A minibinder for a molecular chaperone from a Nitrospirota bacterium

The target is a molecular chaperone from a Nitrospirota bacterium, or possibly one domain of it. Its site combines long loops with neighbouring helices and presents a mixture of aromatic, aliphatic and polar side chains.

Target sequence: MDIFCEEPEDRIRLYRIFSSLFINEPSDKQIIEAAKLFGITINETGDEIRGDYIQLFSNYAGQLLPYESLYNYEITDVPRVWGKATTDVQKSYRLAGVIIDEELDLVPDHISAELLFMCYLIENELIEMQSIFLRNHLCIWVPHFCDDIIDIAMSEFYHQIAAGLKAFILSECESFEILTEEL

Starting minibinder, 69 residues: LKLKKAEAEERKVRIGGKEVTVIIINFYLDNGDNVTYLILPDDDEDELDEDIDPEEEFERFLEAYEAYR

The predicted pose of the binder on its target:
């Protein structure tokens, strides 16, 4: 199974699919599509996987908070949503000419928003901005966020998705010669 | 924007391999929107829950929110 590739179209597909799995409870169609792409054998029902999403990420029951500002903050600050990382990614979006759709109601440093931003940068061939955004944001926090998922996911599906996302992001970081602190 | 209502709860979450108790505040705005805002308590042991002032936290959220617009 080929999870990682160098072609822009394949990178965009991966960023978009990973983004979609953290926005809302995944539909059966989304689960099947992701499992096919990543070679995941599904031995769970869609309802079991959505139950895992709820305990992982839901607004009122989730054990994980998918925001960069909670993983990447100044040591002198109290970490909080709408923190420094939030404003930093907003600046990157504005420099690239991107305005987050307000109807999606995503905090700018939500994992899904950051992954979609990479799709935009790849589509527009903004290679230096891809390197900067990976270096300053995704490479710093996403591997640790994925480790948290791996530690507590109850479904094989989200365990494998987190392992896949971690490997994909680290591969992206390596391709741009970005050193990551990985243990 | 004006704060219409705030609701707060404590929840155990996992961040970077550690289990942490956080305070989650839902701000309900006069334009009909609601915003989830989150505060991590200080790491110092035995520090009592300081009184969280919802109005002060809302002003901090507004500063960050308006700076990005």
């Amino acid at each position: 199974m080929d999870i990682f590739c160098e072609e822009p179209e394949d990178r965009i597909r991966l960023y978009r699919i990973f983004s979609s799995l953290f926005i809302n409870e995944p539909s059966d169609k989304q689960i099947i599509e992701a499992a096919k792409l990543f070679g995941i054998t599904i031995n769970e029902t869609g309802d079991e996987i959505r139950g895992d999403y709820i305990q992982l990420f839901s607004n009122y029951a989730g054990q994980l908070l998918p925001y960069e500002s909670l993983y990447n903050y100044e040591i002198t600050d109290v970490p909080r949503v709408w923190g420094k990382a939030t404003t930093d990614v907003q600046k990157s979006y504005r420099l690239a000419g991107v305005i987050i759709d307000e109807e999606l109601d995503l905090v700018p440093d939500h994992i899904s928003a950051e992954l979609l931003f990479m799709c935009y940068l790849i589509e527009n061939e903004l290679i230096e901005m891809q390197s900067i955004f990976l270096r300053n944001h995704l490479c710093i926090w996403v591997p640790h966020f994925c480790d948290d998922i791996i530690d507590i996911a109850m479904s094989e599906f989200y365990h494998q998705i987190a392992a896949g996302l971690k490997a994909f992001i680290l591969s992206e970081c390596e391709s741009f010669e970005i050193l990551t602190e990985e243990l | 924007l004006k704060l219409k209502k705030a609701e707060a709860e404590e929840r155990k979450v996992r961040i970077g391999g550690k289990e942490v108790t956080v305070i989650i505040i839902n701000f309900y705005l006069d334009n009909g929107d609601n915003v989830t805002y989150l505060i991590l308590p200080d790491d110092d042991e035995d520090e009592l829950d300081e009184d969280i002032d919802p109005e002060e936290e809302f002003e901090r959220f507004l500063e960050a929110y308006e700076a990005y617009r």

All structures and outcomes here come from computational prediction and assessment of the interface, not from measurement. Each design applies substitutions to the running best, which is initially the starting sequence. That sequence has no reliably predicted position on the target.

Design 1. E57Y in the binder's helix and Y68P in its terminal loop are predicted to be tolerated, with no net gain. Tyr57 finds no consistent partner, and Pro68 only grazes target Arg94. The starting sequence remains the running best.

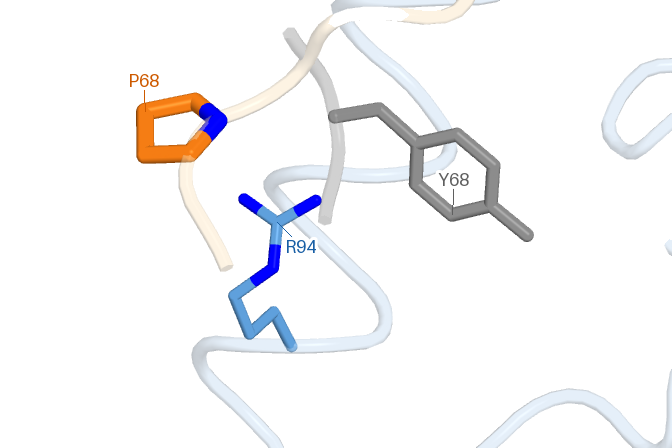
Y68P near target Arg94, with the old binder laid onto the new pose, the old side chain gray, the new one orange and target residues blue. Throughout, dashed lines are the polar contacts of just the one model drawn; the discussion ignores those that don't recur across predictions.

Design 2. I15F, in the binder's first strand, is predicted to weaken binding. An aromatic ring replaces a smaller branched side chain, but neither version docks reliably, so contacts cannot explain the decline.

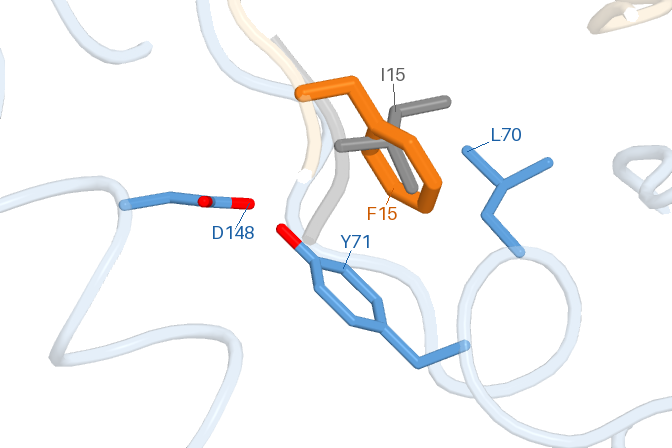
I15F with target Leu70, Tyr71 and Asp148.

Design 3. With R11S in the first strand and A64L in the helix, computed binding goes down. The pair removes a positive charge and adds hydrophobic bulk. The binder's placement stays uncertain, and neither substitution can be blamed individually.

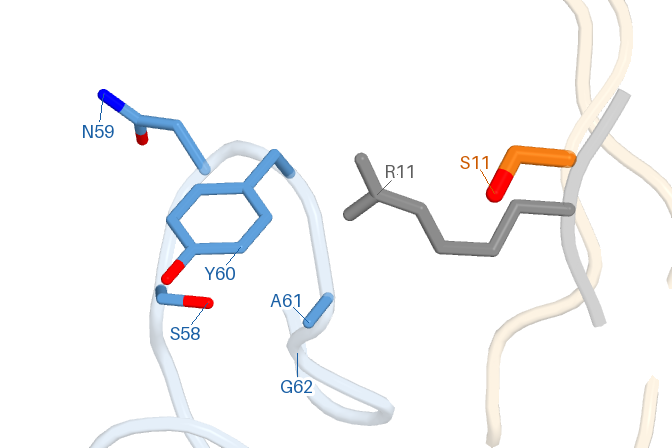
R11S beside the target loop from Ser58 to Gly62.

Design 4. L40T in a loop and F61T in the helix leave computed binding about level. Both exchange a large hydrophobic side chain for a small polar one, but with no defined interface, this says little about either position.

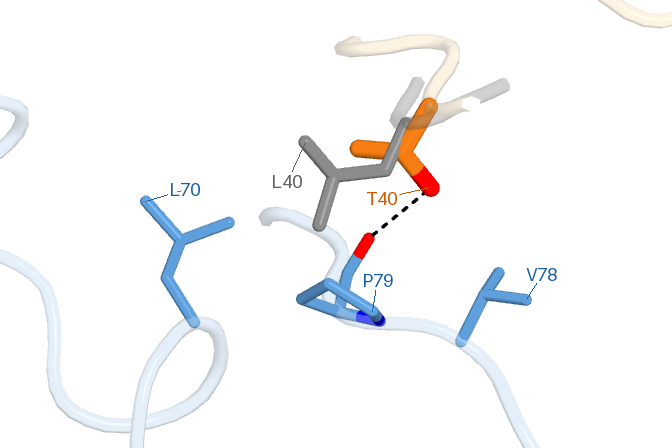
L40T with target Leu70, Val78 and Pro79.

Design 5. E57L and Y68D are predicted to be tolerated, without benefit. In effect, a negative charge moves from the helix to the terminal loop, and the binder still has no settled orientation.

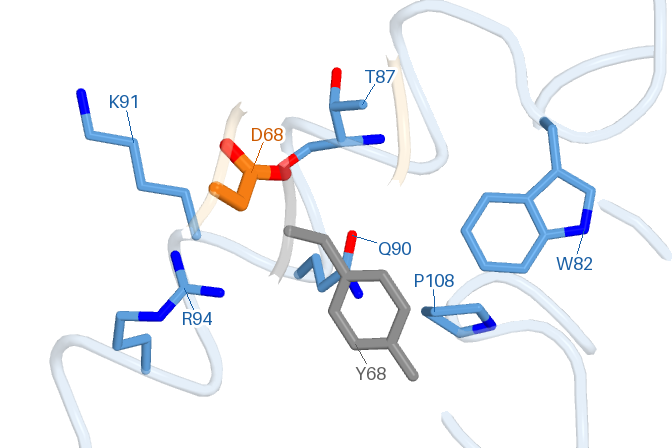
Y68D among target residues including Thr87, Gln90, Lys91 and Arg94.

Design 6. F61Y leaves predicted binding essentially unchanged. Adding a hydroxyl to this ring in the binder's helix does not resolve how the proteins meet.

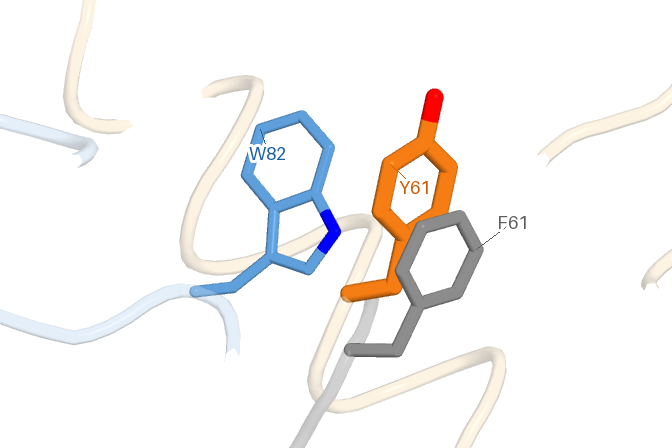
F61Y beside target Trp82.

Design 7. R14N and N26H, in the first and second strands, are predicted to be damaging. A long cation becomes a short amide and an amide becomes an imidazole, but there are no dependable contacts to interpret. The running best is still the starting sequence.

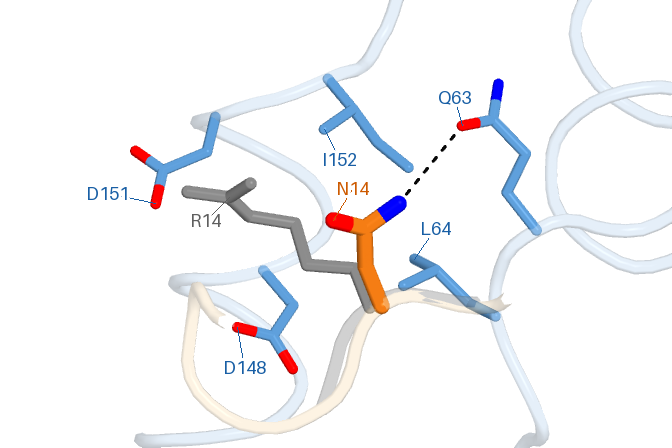
R14N with target Gln63, Leu64, Asp148, Asp151 and Ile152.

Design 8. A64V, in the helix, is predicted to stabilize the complex greatly. The previously unplaced binder now has a defined position, in which Val64 rests against target Trp82, Gly83 and Thr86 while its backbone hydrogen-bonds to target Gln90. Valine's compact branch probably fills space that alanine leaves empty. Leucine brought no such gain in design 3, which may reflect its longer shape or the accompanying R11S. A64V is carried forward.

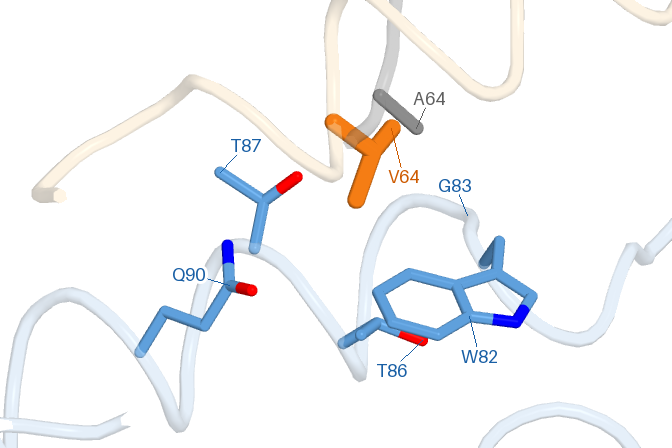
A64V with target Trp82, Gly83, Thr86, Thr87 and Gln90.

Design 9. L38M in the third strand and F61M in the helix are predicted to destabilize the complex. Binder Leu38 touches target Leu65, Tyr67 and Val81 and pairs with the Val81 backbone. Met38 reaches target Leu70 but loses Tyr67 and that hydrogen bond. Met61 still meets target Trp82, though without a ring. Flexible methionines may hold these surfaces less precisely, but their effects cannot be separated, and neither is kept.

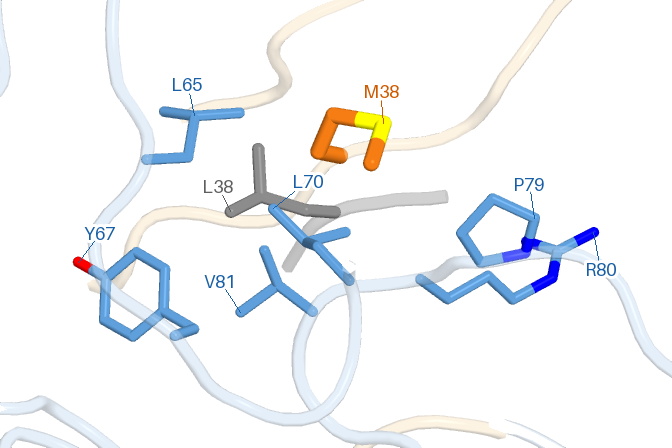
L38M among target residues including Leu65, Tyr67, Leu70 and Val81.

Design 10. The design with I39M in the third strand and R60E in the helix is predicted to bind far worse. In the running best, Ile39 and Arg60 both lie against target Arg80, despite the like charges of the arginines. Glutamate might seem a better partner, yet the binder loses its defined placement altogether. Packing around Arg80 may matter more than simple charge matching, although either substitution could be responsible.

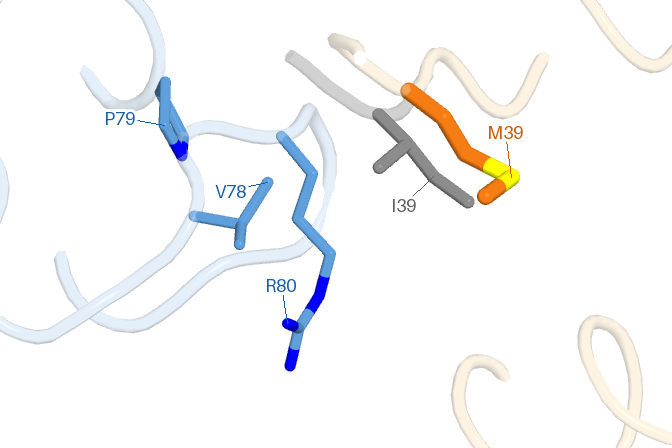
I39M with target Val78, Pro79 and Arg80.

Design 11. Y65R in the helix and A67I in the terminal loop are predicted to weaken binding sharply. Like Tyr65, Arg65 contacts target Trp82, and it adds a hydrogen bond to the backbone of target Glu102. Ile67, however, loses the backbone hydrogen bond from Ala67 to target Gln90, and binder Val35 leaves Trp82. The missing aromatic ring, the bulkier loop residue or both may disturb this region. The pair is discarded.

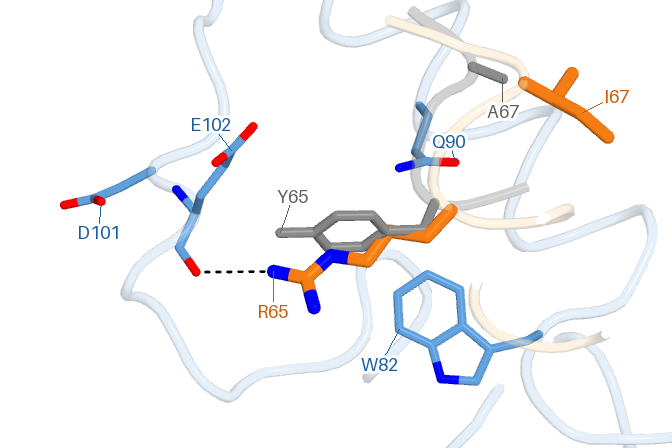
Y65R and A67I with target Trp82, Gln90, Asp101 and Glu102.

Design 12. T36I and L38Y, both in the third strand, are predicted to strengthen binding. Where Thr36 only brushes target Trp82, Ile36 settles against target Asn59, perhaps helped by its larger nonpolar surface. Tyr38 preserves leucine's contacts with target Leu65, Tyr67 and Val81, including the backbone pairing. Nearby, binder Leu40 shifts from target Tyr73 to Leu70. Both substitutions join A64V in the running best.

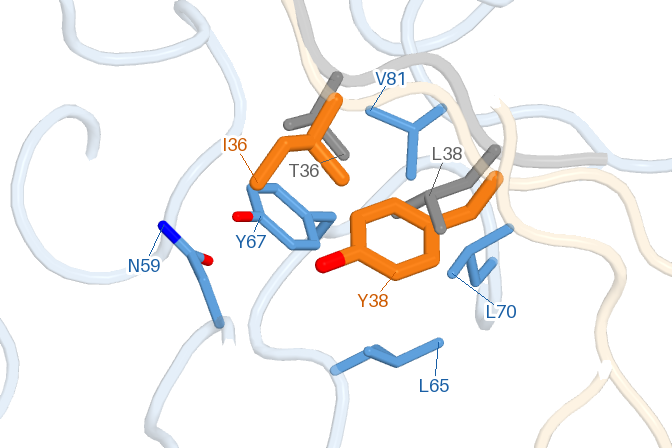
L38Y and T36I with target Asn59, Leu65, Tyr67, Leu70 and Val81.

Design 13. The reversion Y38L is predicted to be tolerated, leaving binding about the same. Leucine has the same target partners as tyrosine and the same backbone hydrogen bond. Because Ile36 is still present, the comparison suggests that T36I supplies most of the preceding gain. The running best retains Tyr38.

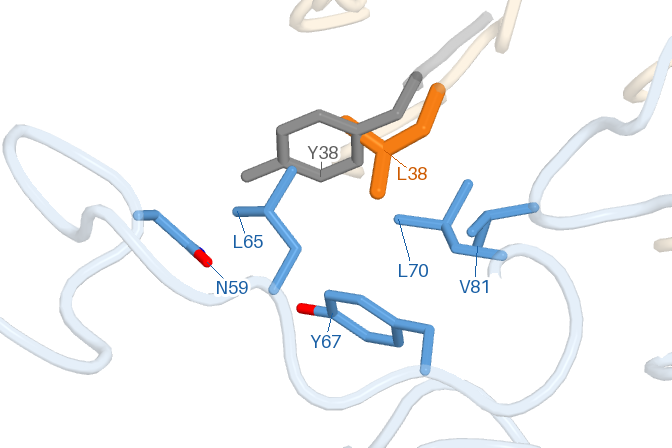
Y38L with target Asn59, Leu65, Tyr67, Leu70 and Val81.

Design 14. With R14Y in the first strand and R69Q at the chain's end, computed binding holds roughly steady. Binder Arg14 forms a salt bridge with target Asp151. Tyr14 replaces it with a hydrogen bond and spreads over target Leu64, Asp148 and Ile152, keeping the backbone pairing with target Gln63. Gln69 gives up arginine's contact with target Ile100 and scarcely reaches Glu102. Binder Arg11 and Val64 also lose hydrogen bonds, so gains and losses may cancel. The pair is not adopted.

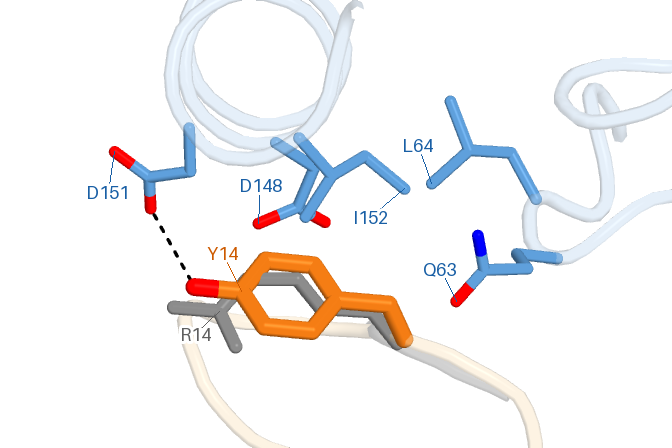
R14Y with target Gln63, Leu64, Asp148, Asp151 and Ile152.

Design 15. I15V in the first strand and G16R in the following loop are predicted to be advantageous. Val15 keeps isoleucine's contact with target Tyr71 but no longer reaches Leu70. Gly16 offers only a backbone hydrogen bond to target Asp148. Arg16 retains it, lies against target Tyr71 and His144, and hydrogen-bonds to His144 and the Tyr71 backbone. Elsewhere, binder Asp43 engages target Tyr73, and binder Leu48 meets target Val78. Arginine's reach and hydrogen-bond donors plausibly help, though it is not tested alone. Both substitutions are carried forward.

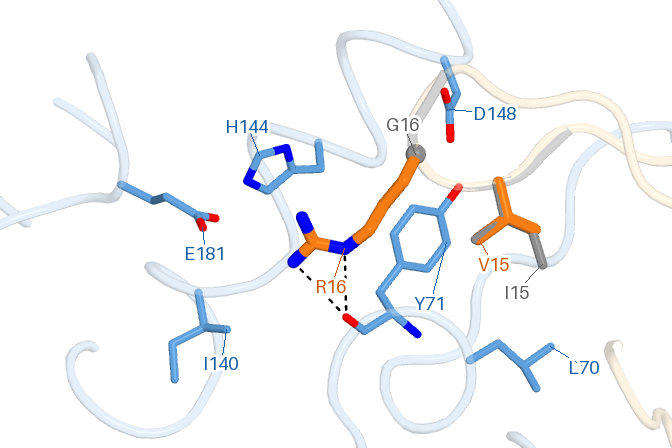
G16R and I15V among target residues including Leu70, Tyr71, His144 and Asp148.

Design 16. V64A and Y68F are predicted to destabilize the complex severely. Ala64 loses valine's hold on target Trp82, Thr86 and Gln90. Binder Tyr68 spans target Thr87, Gln90, Lys91 and Arg94, whereas Phe68 retains only Thr87. The decline agrees with the importance of valine in design 8, but tyrosine's hydroxyl may also suit this polar helix face. The running best stands.

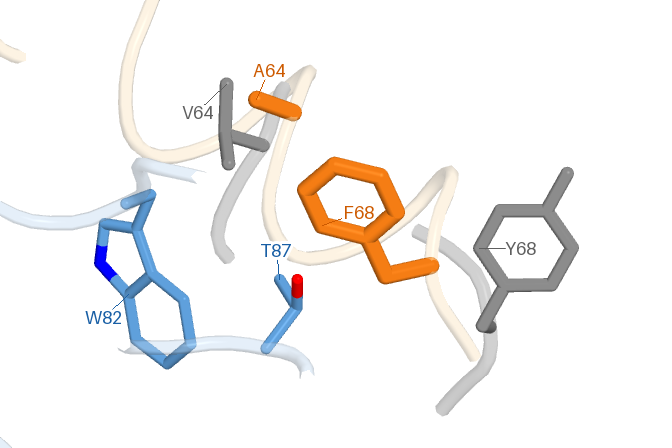
Y68F and V64A with target Trp82 and Thr87, the old binder laid onto the new pose.

Design 17. With N26D in the second strand and N34P in the third, computed binding goes down. Neither asparagine has a lasting target contact. Asp26 gains packing and a hydrogen bond with target Tyr60, which Pro34 just skims, but binder Val35 leaves target Leu104 and binder Asp43 loses its hydrogen bond to target Tyr73. Proline lacks a backbone NH and may distort the strand, although a cost from the new charge cannot be excluded. Neither substitution is kept.

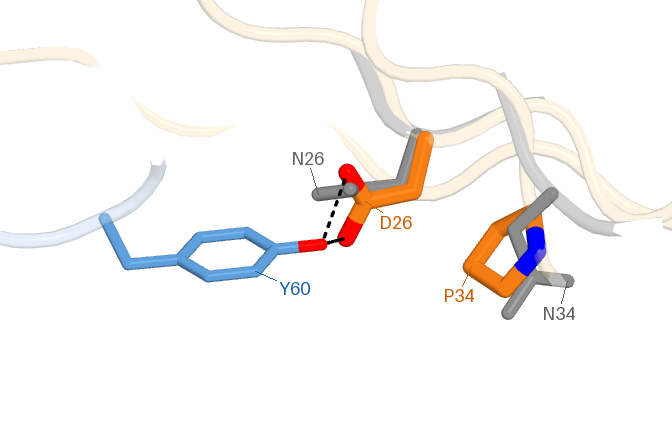
N26D and N34P beside target Tyr60.

The overall best is design 15, which carries I15V, G16R, T36I, L38Y and A64V. It has a confidently modelled interface and is predicted to bind far better than the start.

Final sequence: LKLKKAEAEERKVRVRGKEVTVIIINFYLDNGDNVIYYILPDDDEDELDEDIDPEEEFERFLEVYEAYR

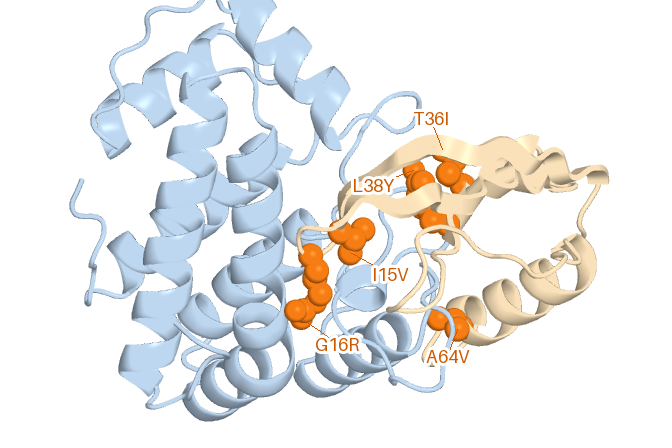
The whole final complex, with the target pale blue, the binder pale orange and side chains that differ from the start as orange spheres.

Against this target, the predictions most clearly favor a compact, branched hydrophobic side chain at binder position 64, where valine meets target Trp82 and Thr86. In the best design, the binder's aromatic Tyr37, Phe61 and Tyr65 also gather around Trp82, while small Ala67 and aromatic Tyr68 engage the target helix around Gln90.

Along the binder's strands, the predictions favor backbone pairing from positions 14, 38 and 40 to target Gln63, Val81 and Pro79, respectively. Isoleucine is preferred at 36, and either leucine or tyrosine serves at 38. Position 14 appears to accept arginine or tyrosine opposite target Asp151. Valine at 15 together with a long hydrogen-bond donor, arginine, at 16 suits the surface around target Tyr71 and His144.

The predictions disfavor alanine at binder position 64 and, in the starting context, phenylalanine at 15. They also disfavor several pairs whose members are not tested separately: methionines at 38 and 61, I39M with R60E, Y65R with A67I, and N26D with N34P. Across these pairs, a new contact or an apparently complementary charge does not seem to repay the loss of established packing and hydrogen bonds.